Researcher: A tryptophan sits among glutamates and aspartates on a mostly helical patch of our target, a UPF0149 family protein from Gammaproteobacteria. The binder is a nanobody, numbered sequentially along its chain rather than by an antibody scheme.

The target sequence is: MNDLATVDIDDLERMLKDAGTAFEAAEAHGAFCGRACLTGVAAIRDWQQELMAESDDANVLAHECNRALETLAADTLLKLDAGDMRFALLLPGDDELLQLRTAALADWCHGFMHGLVSAGGADQGAPADVLDFPDGSEILDDFSEITKAGASSDEGEESEWAYVELVEYVRVSVQLIYDETATLRVLPDASALEH

The starting nanobody is: QVQLVESGGGLVQAGGSLKVSCAASGRAIGLFPFAWFRQAPGKEREFVSGIRLSGRTEYADSVKGRFTISRDNTKNTVSLQMDSLKPEDTAVYYCAAFRHPLRRLDIEENYDYWGQGTQVTVSS

Predicted starting complex, target first:
Amino acid sequence: MNDLATVDIDDLERMLKDAGTAFEAAEAHGAFCGRACLTGVAAIRDWQQELMAESDDANVLAHECNRALETLAADTLLKLDAGDMRFALLLPGDDELLQLRTAALADWCHGFMHGLVSAGGADQGAPADVLDFPDGSEILDDFSEITKAGASSDEGEESEWAYVELVEYVRVSVQLIYDETATLRVLPDASALEH
Amino acid sequence: QVQLVESGGGLVQAGGSLKVSCAASGRAIGLFPFAWFRQAPGKEREFVSGIRLSGRTEYADSVKGRFTISRDNTKNTVSLQMDSLKPEDTAVYYCAAFRHPLRRLDIEENYDYWGQGTQVTVSS
Repeated sequence: MNDLATVDIDDLERMLKDAGTAFEAAEAHGAFCGRACLTGVAAIRDWQQELMAESDDANVLAHECNRALETLAADTLLKLDAGDMRFALLLPGDDELLQLRTAALADWCHGFMHGLVSAGGADQGAPADVLDFPDGSEILDDFSEITKAGASSDEGEESEWAYVELVEYVRVSVQLIYDETATLRVLPDASALEH
Repeated sequence: QVQLVESGGGLVQAGGSLKVSCAASGRAIGLFPFAWFRQAPGKEREFVSGIRLSGRTEYADSVKGRFTISRDNTKNTVSLQMDSLKPEDTAVYYCAAFRHPLRRLDIEENYDYWGQGTQVTVSS
């Protein structure tokens, strides 16, 4: 059993709302993953600061939320670093309405692209500019199309398998991006050793 | 970028079995839907079978129940197990892949990457 089972999406949604954040859980997880591709463990602090920017520091509910966010981030990094495809997107369960799941996937992808831009800084430009490897720009174009599609009233077996296929595409793509961006996660000691 | 290399073709008697394989370079097999197409002499290339990222499979009617497509991400291969072979299955078999997760598997024009083909000959 995996650490994602210790951070329930419904509990995190409640904590984010109670802490006064503008992010829903899926978008928040996407944003962490986008930042993490570029800054790894350093992404946790910047991500938490962004999510809690409008929160009152004296709010005890914000402390509860931050602990859950740390747990989610640590588990996510463990799986991305392992590269054994245990990484999963934080999304509503399979028993939820397809419209809700599809909207959450769109939010997840939007968050991911936002996280890439945020970690790249003001000087980096569009998300595609930070990914300099084969397929990088095409993957992000696909994420953008998923974000624009958003929720749809279409239902049925074709819509269900399409959702499953898109979730797999995003999951595998994020792992690939994370692996390909390893050199961008700067460690001062690693830079010094290249001499 | 992505390179596809087929192997496993050959001569087999009608009623026999043969397995063809497609080796993909890099991590492409996990990102791409894959398909097998075939082309008999003087005929147009036709869809045989396809497999999506999720493992969902499709088959042409002429091969359903006789052919099985599978993928092995450990070996970066996509395979087509062909049982109960008929002389009508004689063709060059091509492996193909494309990046878009939701396009139809049976549309030849959707495929960006193609292997060189492997000959399968079924004698009567």

Modeller: Every structure and outcome here is computed, not measured. Each mutant is compared with the best design so far, the reference.

Researcher: The first mutant combines A28T and P33Q in the binder's CDR1, where neither old residue steadily touches the target. Tell me if this compromises binding.

Modeller: It doesn't; predicted binding strengthens, and both swaps enter the reference. T28 hydrogen-bonds to target D135 and rests against D135 and L176, while Q33 makes no steady contact. The new hydroxyl is a plausible cause, but this mutant cannot separate the swaps.

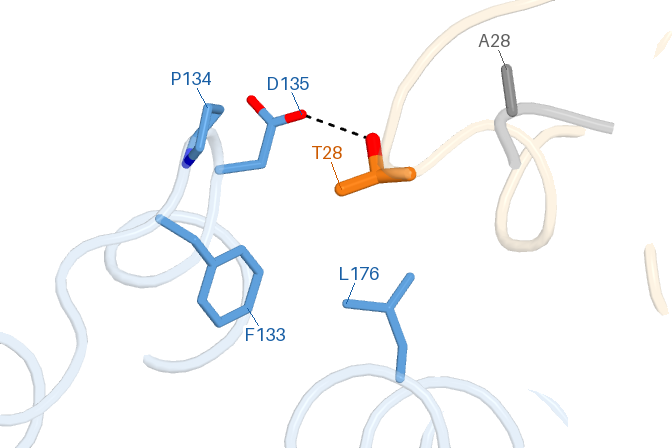
A28T near target D135 and L176, with the old binder laid onto the new pose, the old side chain gray, the new one orange and the target's residues blue. Each close-up shows one of several predicted models, with close polar atoms joined by dashes; the text follows the consensus of the predictions, so the two can differ.

Researcher: Binder R52, in CDR2, lies against target W161 and E165. Does R52N make a better or a worse binder?

Modeller: A much worse one, by prediction. No reliable pose emerges, so there are no contacts to read. Asparagine may be too short to replace arginine along the tryptophan, and it lacks the charge that suits the glutamate.

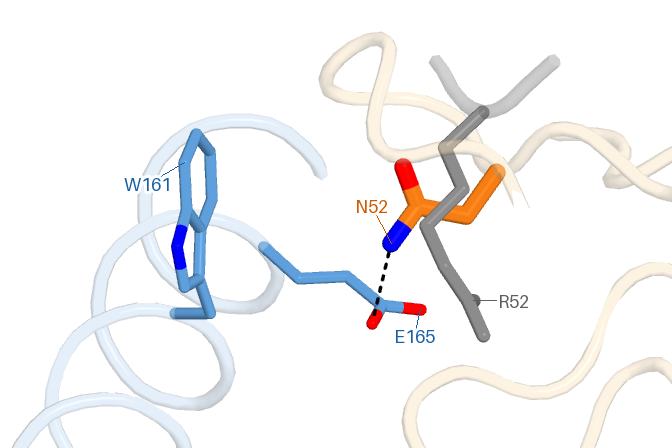
R52N with target W161 and E165.

Researcher: Its neighbour L53 packs against target E168, Y169 and V172. What's the verdict on L53H?

Modeller: Unfavorable: much weaker predicted binding. Histidine keeps E168 and Y169 but loses V172. A flat, polar ring probably fits this spot less well than a branched hydrocarbon.

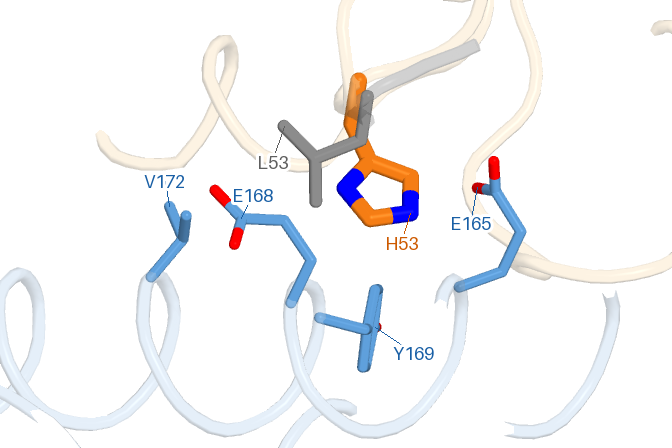
L53H with target E168, Y169 and V172.

Researcher: In CDR3, R99 forms salt bridges with target E138 and D142 and a hydrogen bond with Y169, while P101 rests on L166 and Y169. Tell me if R99K with P101N compromises binding.

Modeller: Yes, predicted binding is severely compromised. K99 pairs with D135 and E138, giving up D142 and Y169, and N101 has no steady contact. Lysine's single amine may not replace arginine's broad bonding group, and proline's nonpolar ring is gone too. Either swap could be responsible.

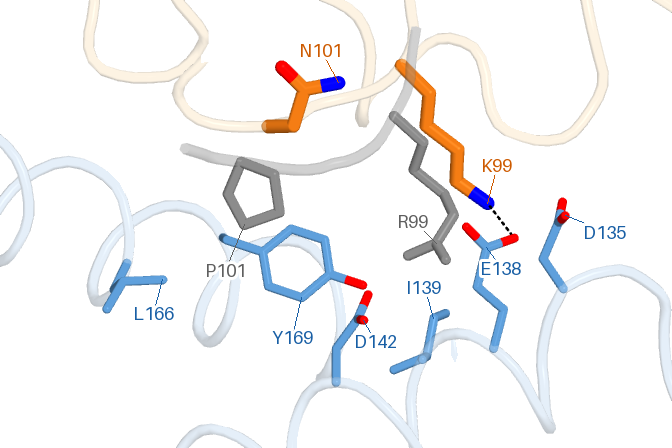
R99K and P101N with target D135, E138, D142, L166 and Y169.

Researcher: Binder L102, also in CDR3, nestles among target W161, A162, E165 and L166. Is L102F better or worse?

Modeller: Far worse in the prediction. Phenylalanine retains only L166, and binder R52 loses its packing on W161. The ring seems too bulky to settle where leucine does.

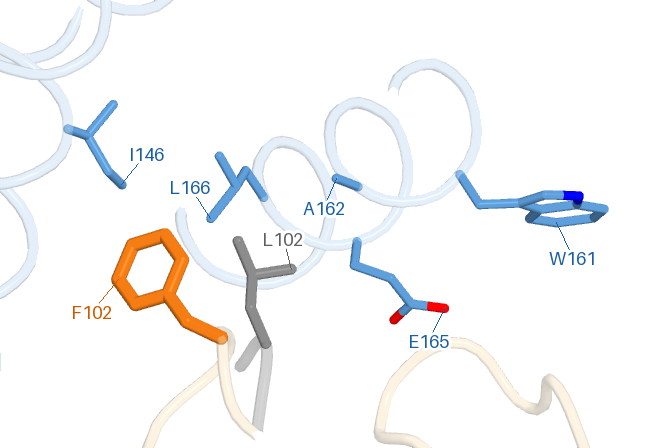
L102F with target W161, A162, E165 and L166.

Researcher: Back to binder L53, on target E168, Y169 and V172. What's the verdict on L53V?

Modeller: Unfavorable: weaker predicted binding. Valine only grazes E165, E168 and V172. It is still hydrophobic, but one carbon shorter, so it probably lacks the reach.

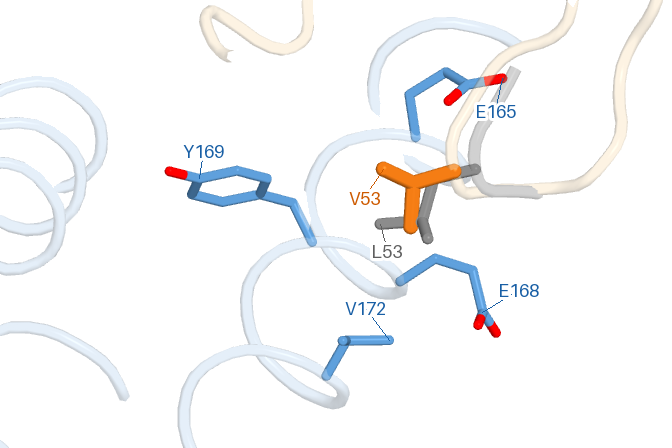
L53V with target E165, E168, Y169 and V172.

Researcher: R56, in CDR2, leans on target W161. Tell me if R56N compromises binding.

Modeller: No, predicted binding is intact, at about the same level. Asparagine leaves W161 and hydrogen-bonds to E165, which may offset the loss. With no gain, the reference keeps R56.

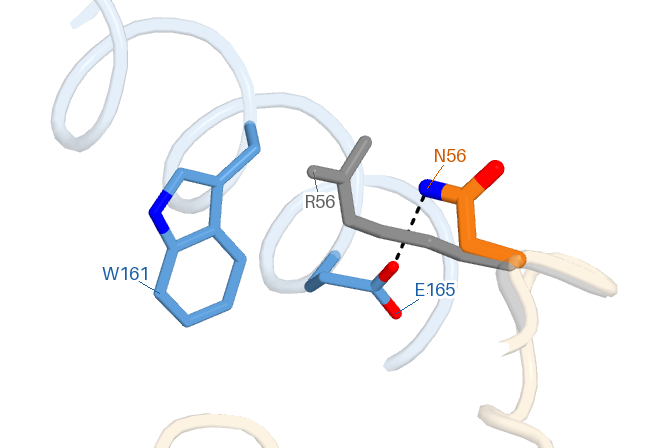
R56N with target W161 and E165.

Researcher: Binder T28 hydrogen-bonds to target D135 and touches L176. Does reverting it with T28A make a better or a worse binder?

Modeller: A worse one, as modelled. Alanine still touches D135 but loses the hydrogen bond and L176, and binder R27 stops packing on target E180. Since Q33 remains, this shows that threonine contributes, probably through its hydroxyl.

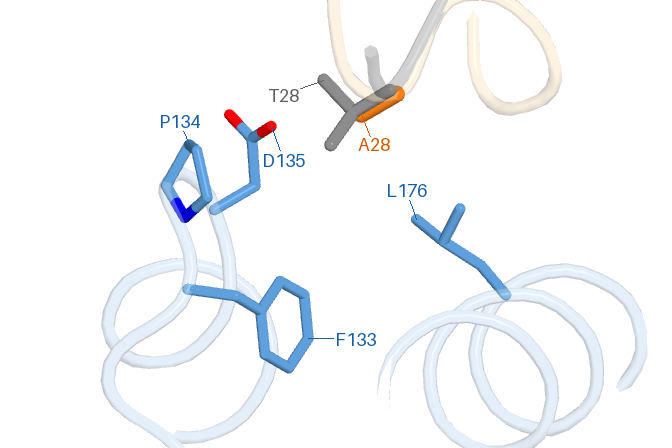
T28A with target D135 and L176.

Researcher: G30, in CDR1, only brushes target V172. What's the verdict on G30E?

Modeller: Indifferent: no real predicted change, so G30 stays. Glutamate reaches target L176, as does binder L31, but R27 loses its packing on E180. A negative charge near this acidic surface may cancel the benefit of added contact.

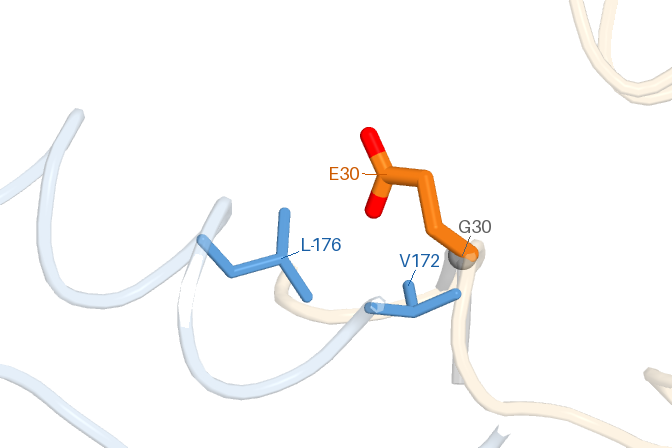
G30E with target V172 and L176.

Researcher: Tell me if L53F, at the leucine facing target E168, Y169 and V172, compromises binding.

Modeller: Yes, predicted binding drops sharply. The ring lies on E165, E168 and Y169 but misses V172, and binder R52 no longer packs on E165. With histidine and valine also falling short, this position appears to need leucine's particular length and shape.

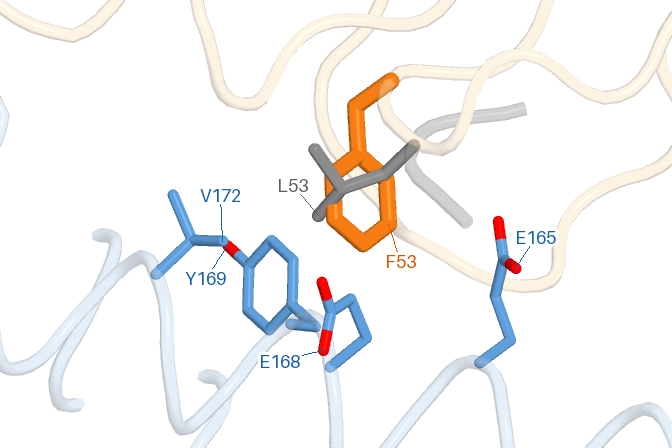
L53F with target E165, E168, Y169 and V172.

Researcher: L31, in CDR1, sits among target I139, Y169, V172 and S173, and binder P101 lies on L166 and Y169. Is L31M with P101M better or worse?

Modeller: Far worse by prediction, with no dependable pose. Methionine preserves hydrophobicity but replaces leucine's branching and proline's rigidity with flexible chains. Shape may therefore matter, though the blame cannot be divided.

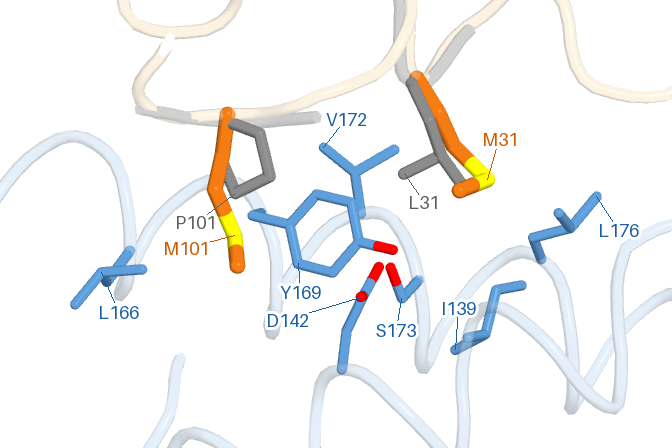
L31M and P101M with target I139, L166, Y169, V172 and S173.

Researcher: R103, in CDR3, has no steady contact with the target. What's the verdict on R103F?

Modeller: Favorable: stronger predicted binding, and F103 joins the reference. It makes no steady contact either, although binder L31 now reaches target L176. An effect on the loop's shape is possible, but the contacts don't explain the gain.

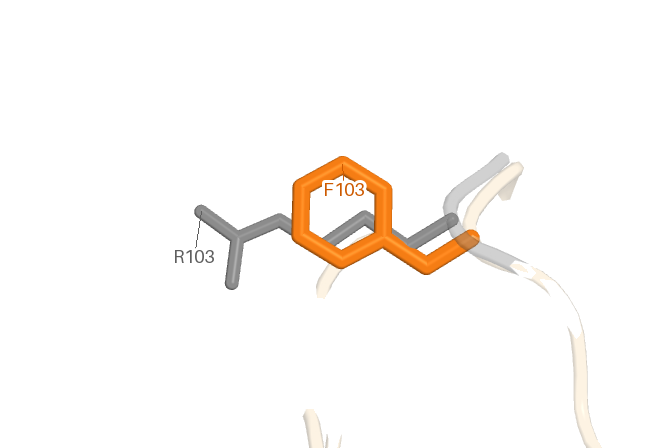
R103F, with no target residue close enough to be drawn.

Researcher: Binder R52 still lies against target W161 and E165. Tell me if R52G compromises binding.

Modeller: Yes, predicted binding weakens. Glycine merely skims E165. The backbones of binder L53 and S54 gain hydrogen bonds to E165, but L53 loses V172 and L31 loses L176. Like asparagine, glycine lacks arginine's reach and charge; those backbone bonds may explain why it costs less.

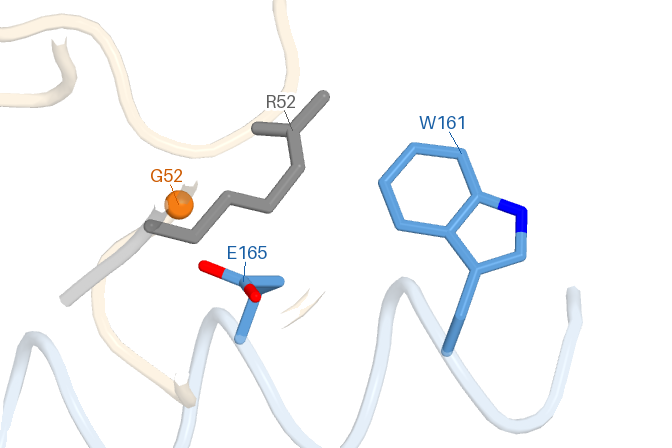
R52G with target W161 and E165.

Researcher: Does R56F, replacing the binder's other arginine on target W161, make a better or a worse binder?

Modeller: A worse one, in the prediction. Phenylalanine doesn't stack on the tryptophan and has only a glancing contact with E165. Since asparagine is tolerated, this position probably prefers a polar side chain.

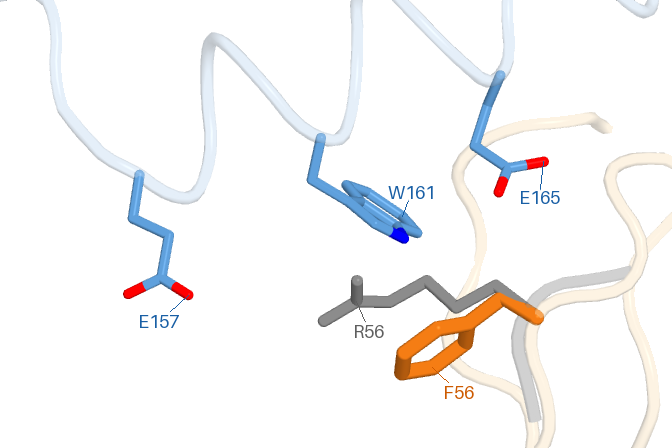
R56F with target E157, W161 and E165.

Researcher: Binder L31 now touches target I139, Y169, V172, S173 and L176, and S54, in CDR2, hydrogen-bonds to E165. What's the verdict on L31F with S54N?

Modeller: Unfavorable: much weaker predicted binding, and no trustworthy pose. Phenylalanine could overfill leucine's niche, or asparagine could disturb serine's hydrogen bond. This mutant doesn't tell us which.

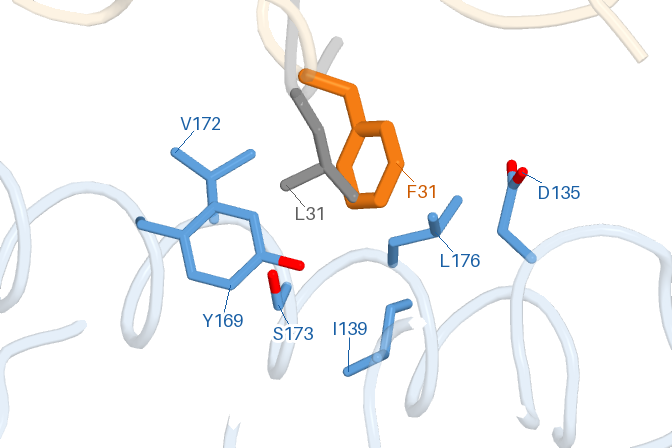
L31F with target I139, Y169, V172, S173 and L176.

Researcher: Binder T28 rests on target D135 and hydrogen-bonds to it. Tell me if T28Q compromises binding.

Modeller: Yes, predicted binding is weaker. Glutamine touches D135 without the hydrogen bond, and R27 loses its packing on E180, just as with alanine. Polarity alone seems insufficient; the donor probably has to sit close to the backbone.

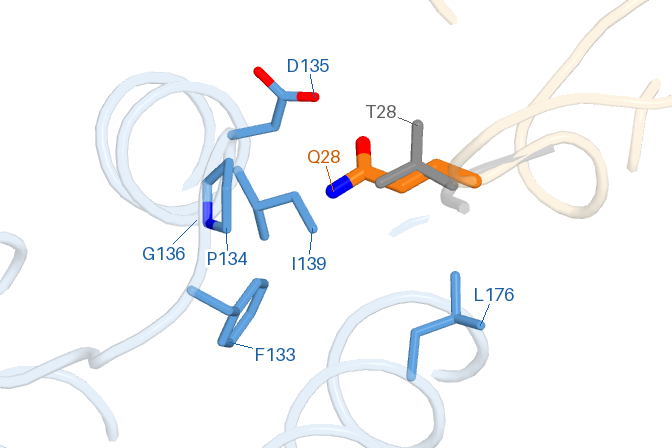
T28Q with target F133, P134, D135 and L176.

Researcher: Binder G30 still makes only faint contact with target V172. Is G30R better or worse?

Modeller: Better, by prediction, and R30 enters the reference. Arginine lies against target L176. Glutamate reaches that same leucine without a gain, so positive charge probably helps near this acidic target, although no salt bridge appears.

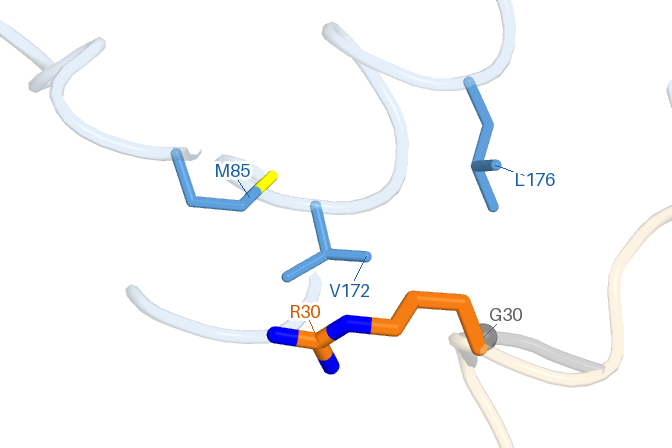
G30R with target M85, V172 and L176.

Researcher: What's the verdict on L31D, at the leucine surrounded by target I139, Y169, V172, S173 and L176?

Modeller: Unfavorable: far weaker predicted binding, with no convincing pose. Aspartate would put a charge into a largely nonpolar niche, where shedding its water is costly. This single swap shows that L31 matters in its own right.

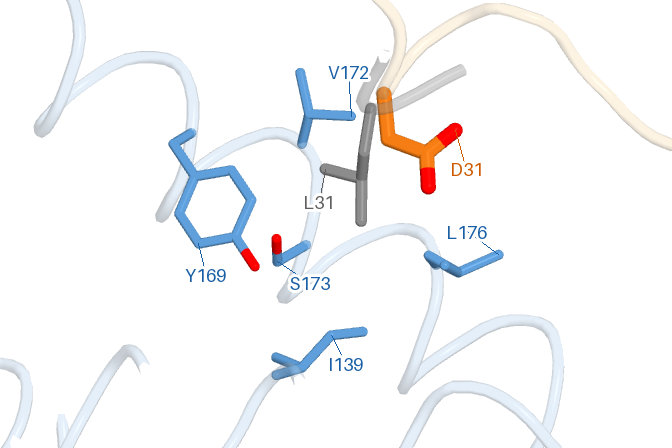
L31D with target I139, Y169, V172, S173 and L176.

Researcher: Which design comes out best overall?

Modeller: The one carrying A28T, G30R, P33Q and R103F. Its predicted binding is far better than the starting nanobody's, and its interface is modelled with confidence.

Its sequence is: QVQLVESGGGLVQAGGSLKVSCAASGRTIRLFQFAWFRQAPGKEREFVSGIRLSGRTEYADSVKGRFTISRDNTKNTVSLQMDSLKPEDTAVYYCAAFRHPLFRLDIEENYDYWGQGTQVTVSS

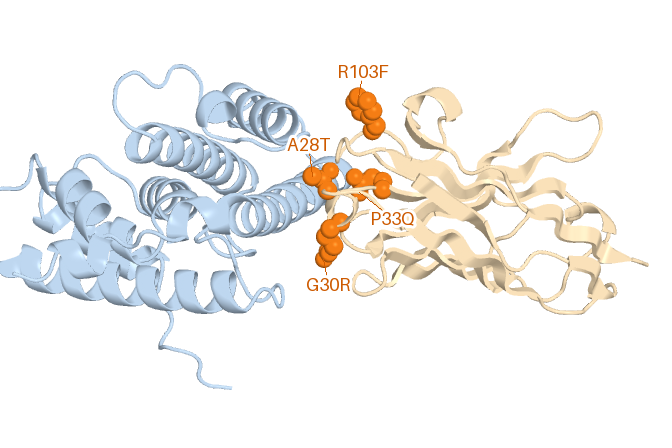
The whole final complex, with the target pale blue, the binder pale orange and the side chains that differ from the start as orange spheres.

Researcher: So what does this target want from a binder?

Modeller: The predictions favor closely fitting leucines bordered by arginines. Binder L31 fills the niche around target I139, Y169 and V172, L53 covers E168, Y169 and V172, and L102 sits between W161 and L166. Binder R52 lies on W161 and E165.

In the same model, binder R99 pairs with target E138 and D142, R27 pairs with E180, S54 hydrogen-bonds to E165, and P101 rests on L166 and Y169. None of those is changed alone, so their individual worth is less certain.

Elsewhere, the predictions favor threonine's short hydroxyl-bearing side chain at binder position 28 for target D135, arginine at 30, a polar residue at 56 and, for unclear reasons, phenylalanine at 103. They argue against rings at 53, 56 or 102, shortening the side chains at 52 or 53, and burying an acid at 31.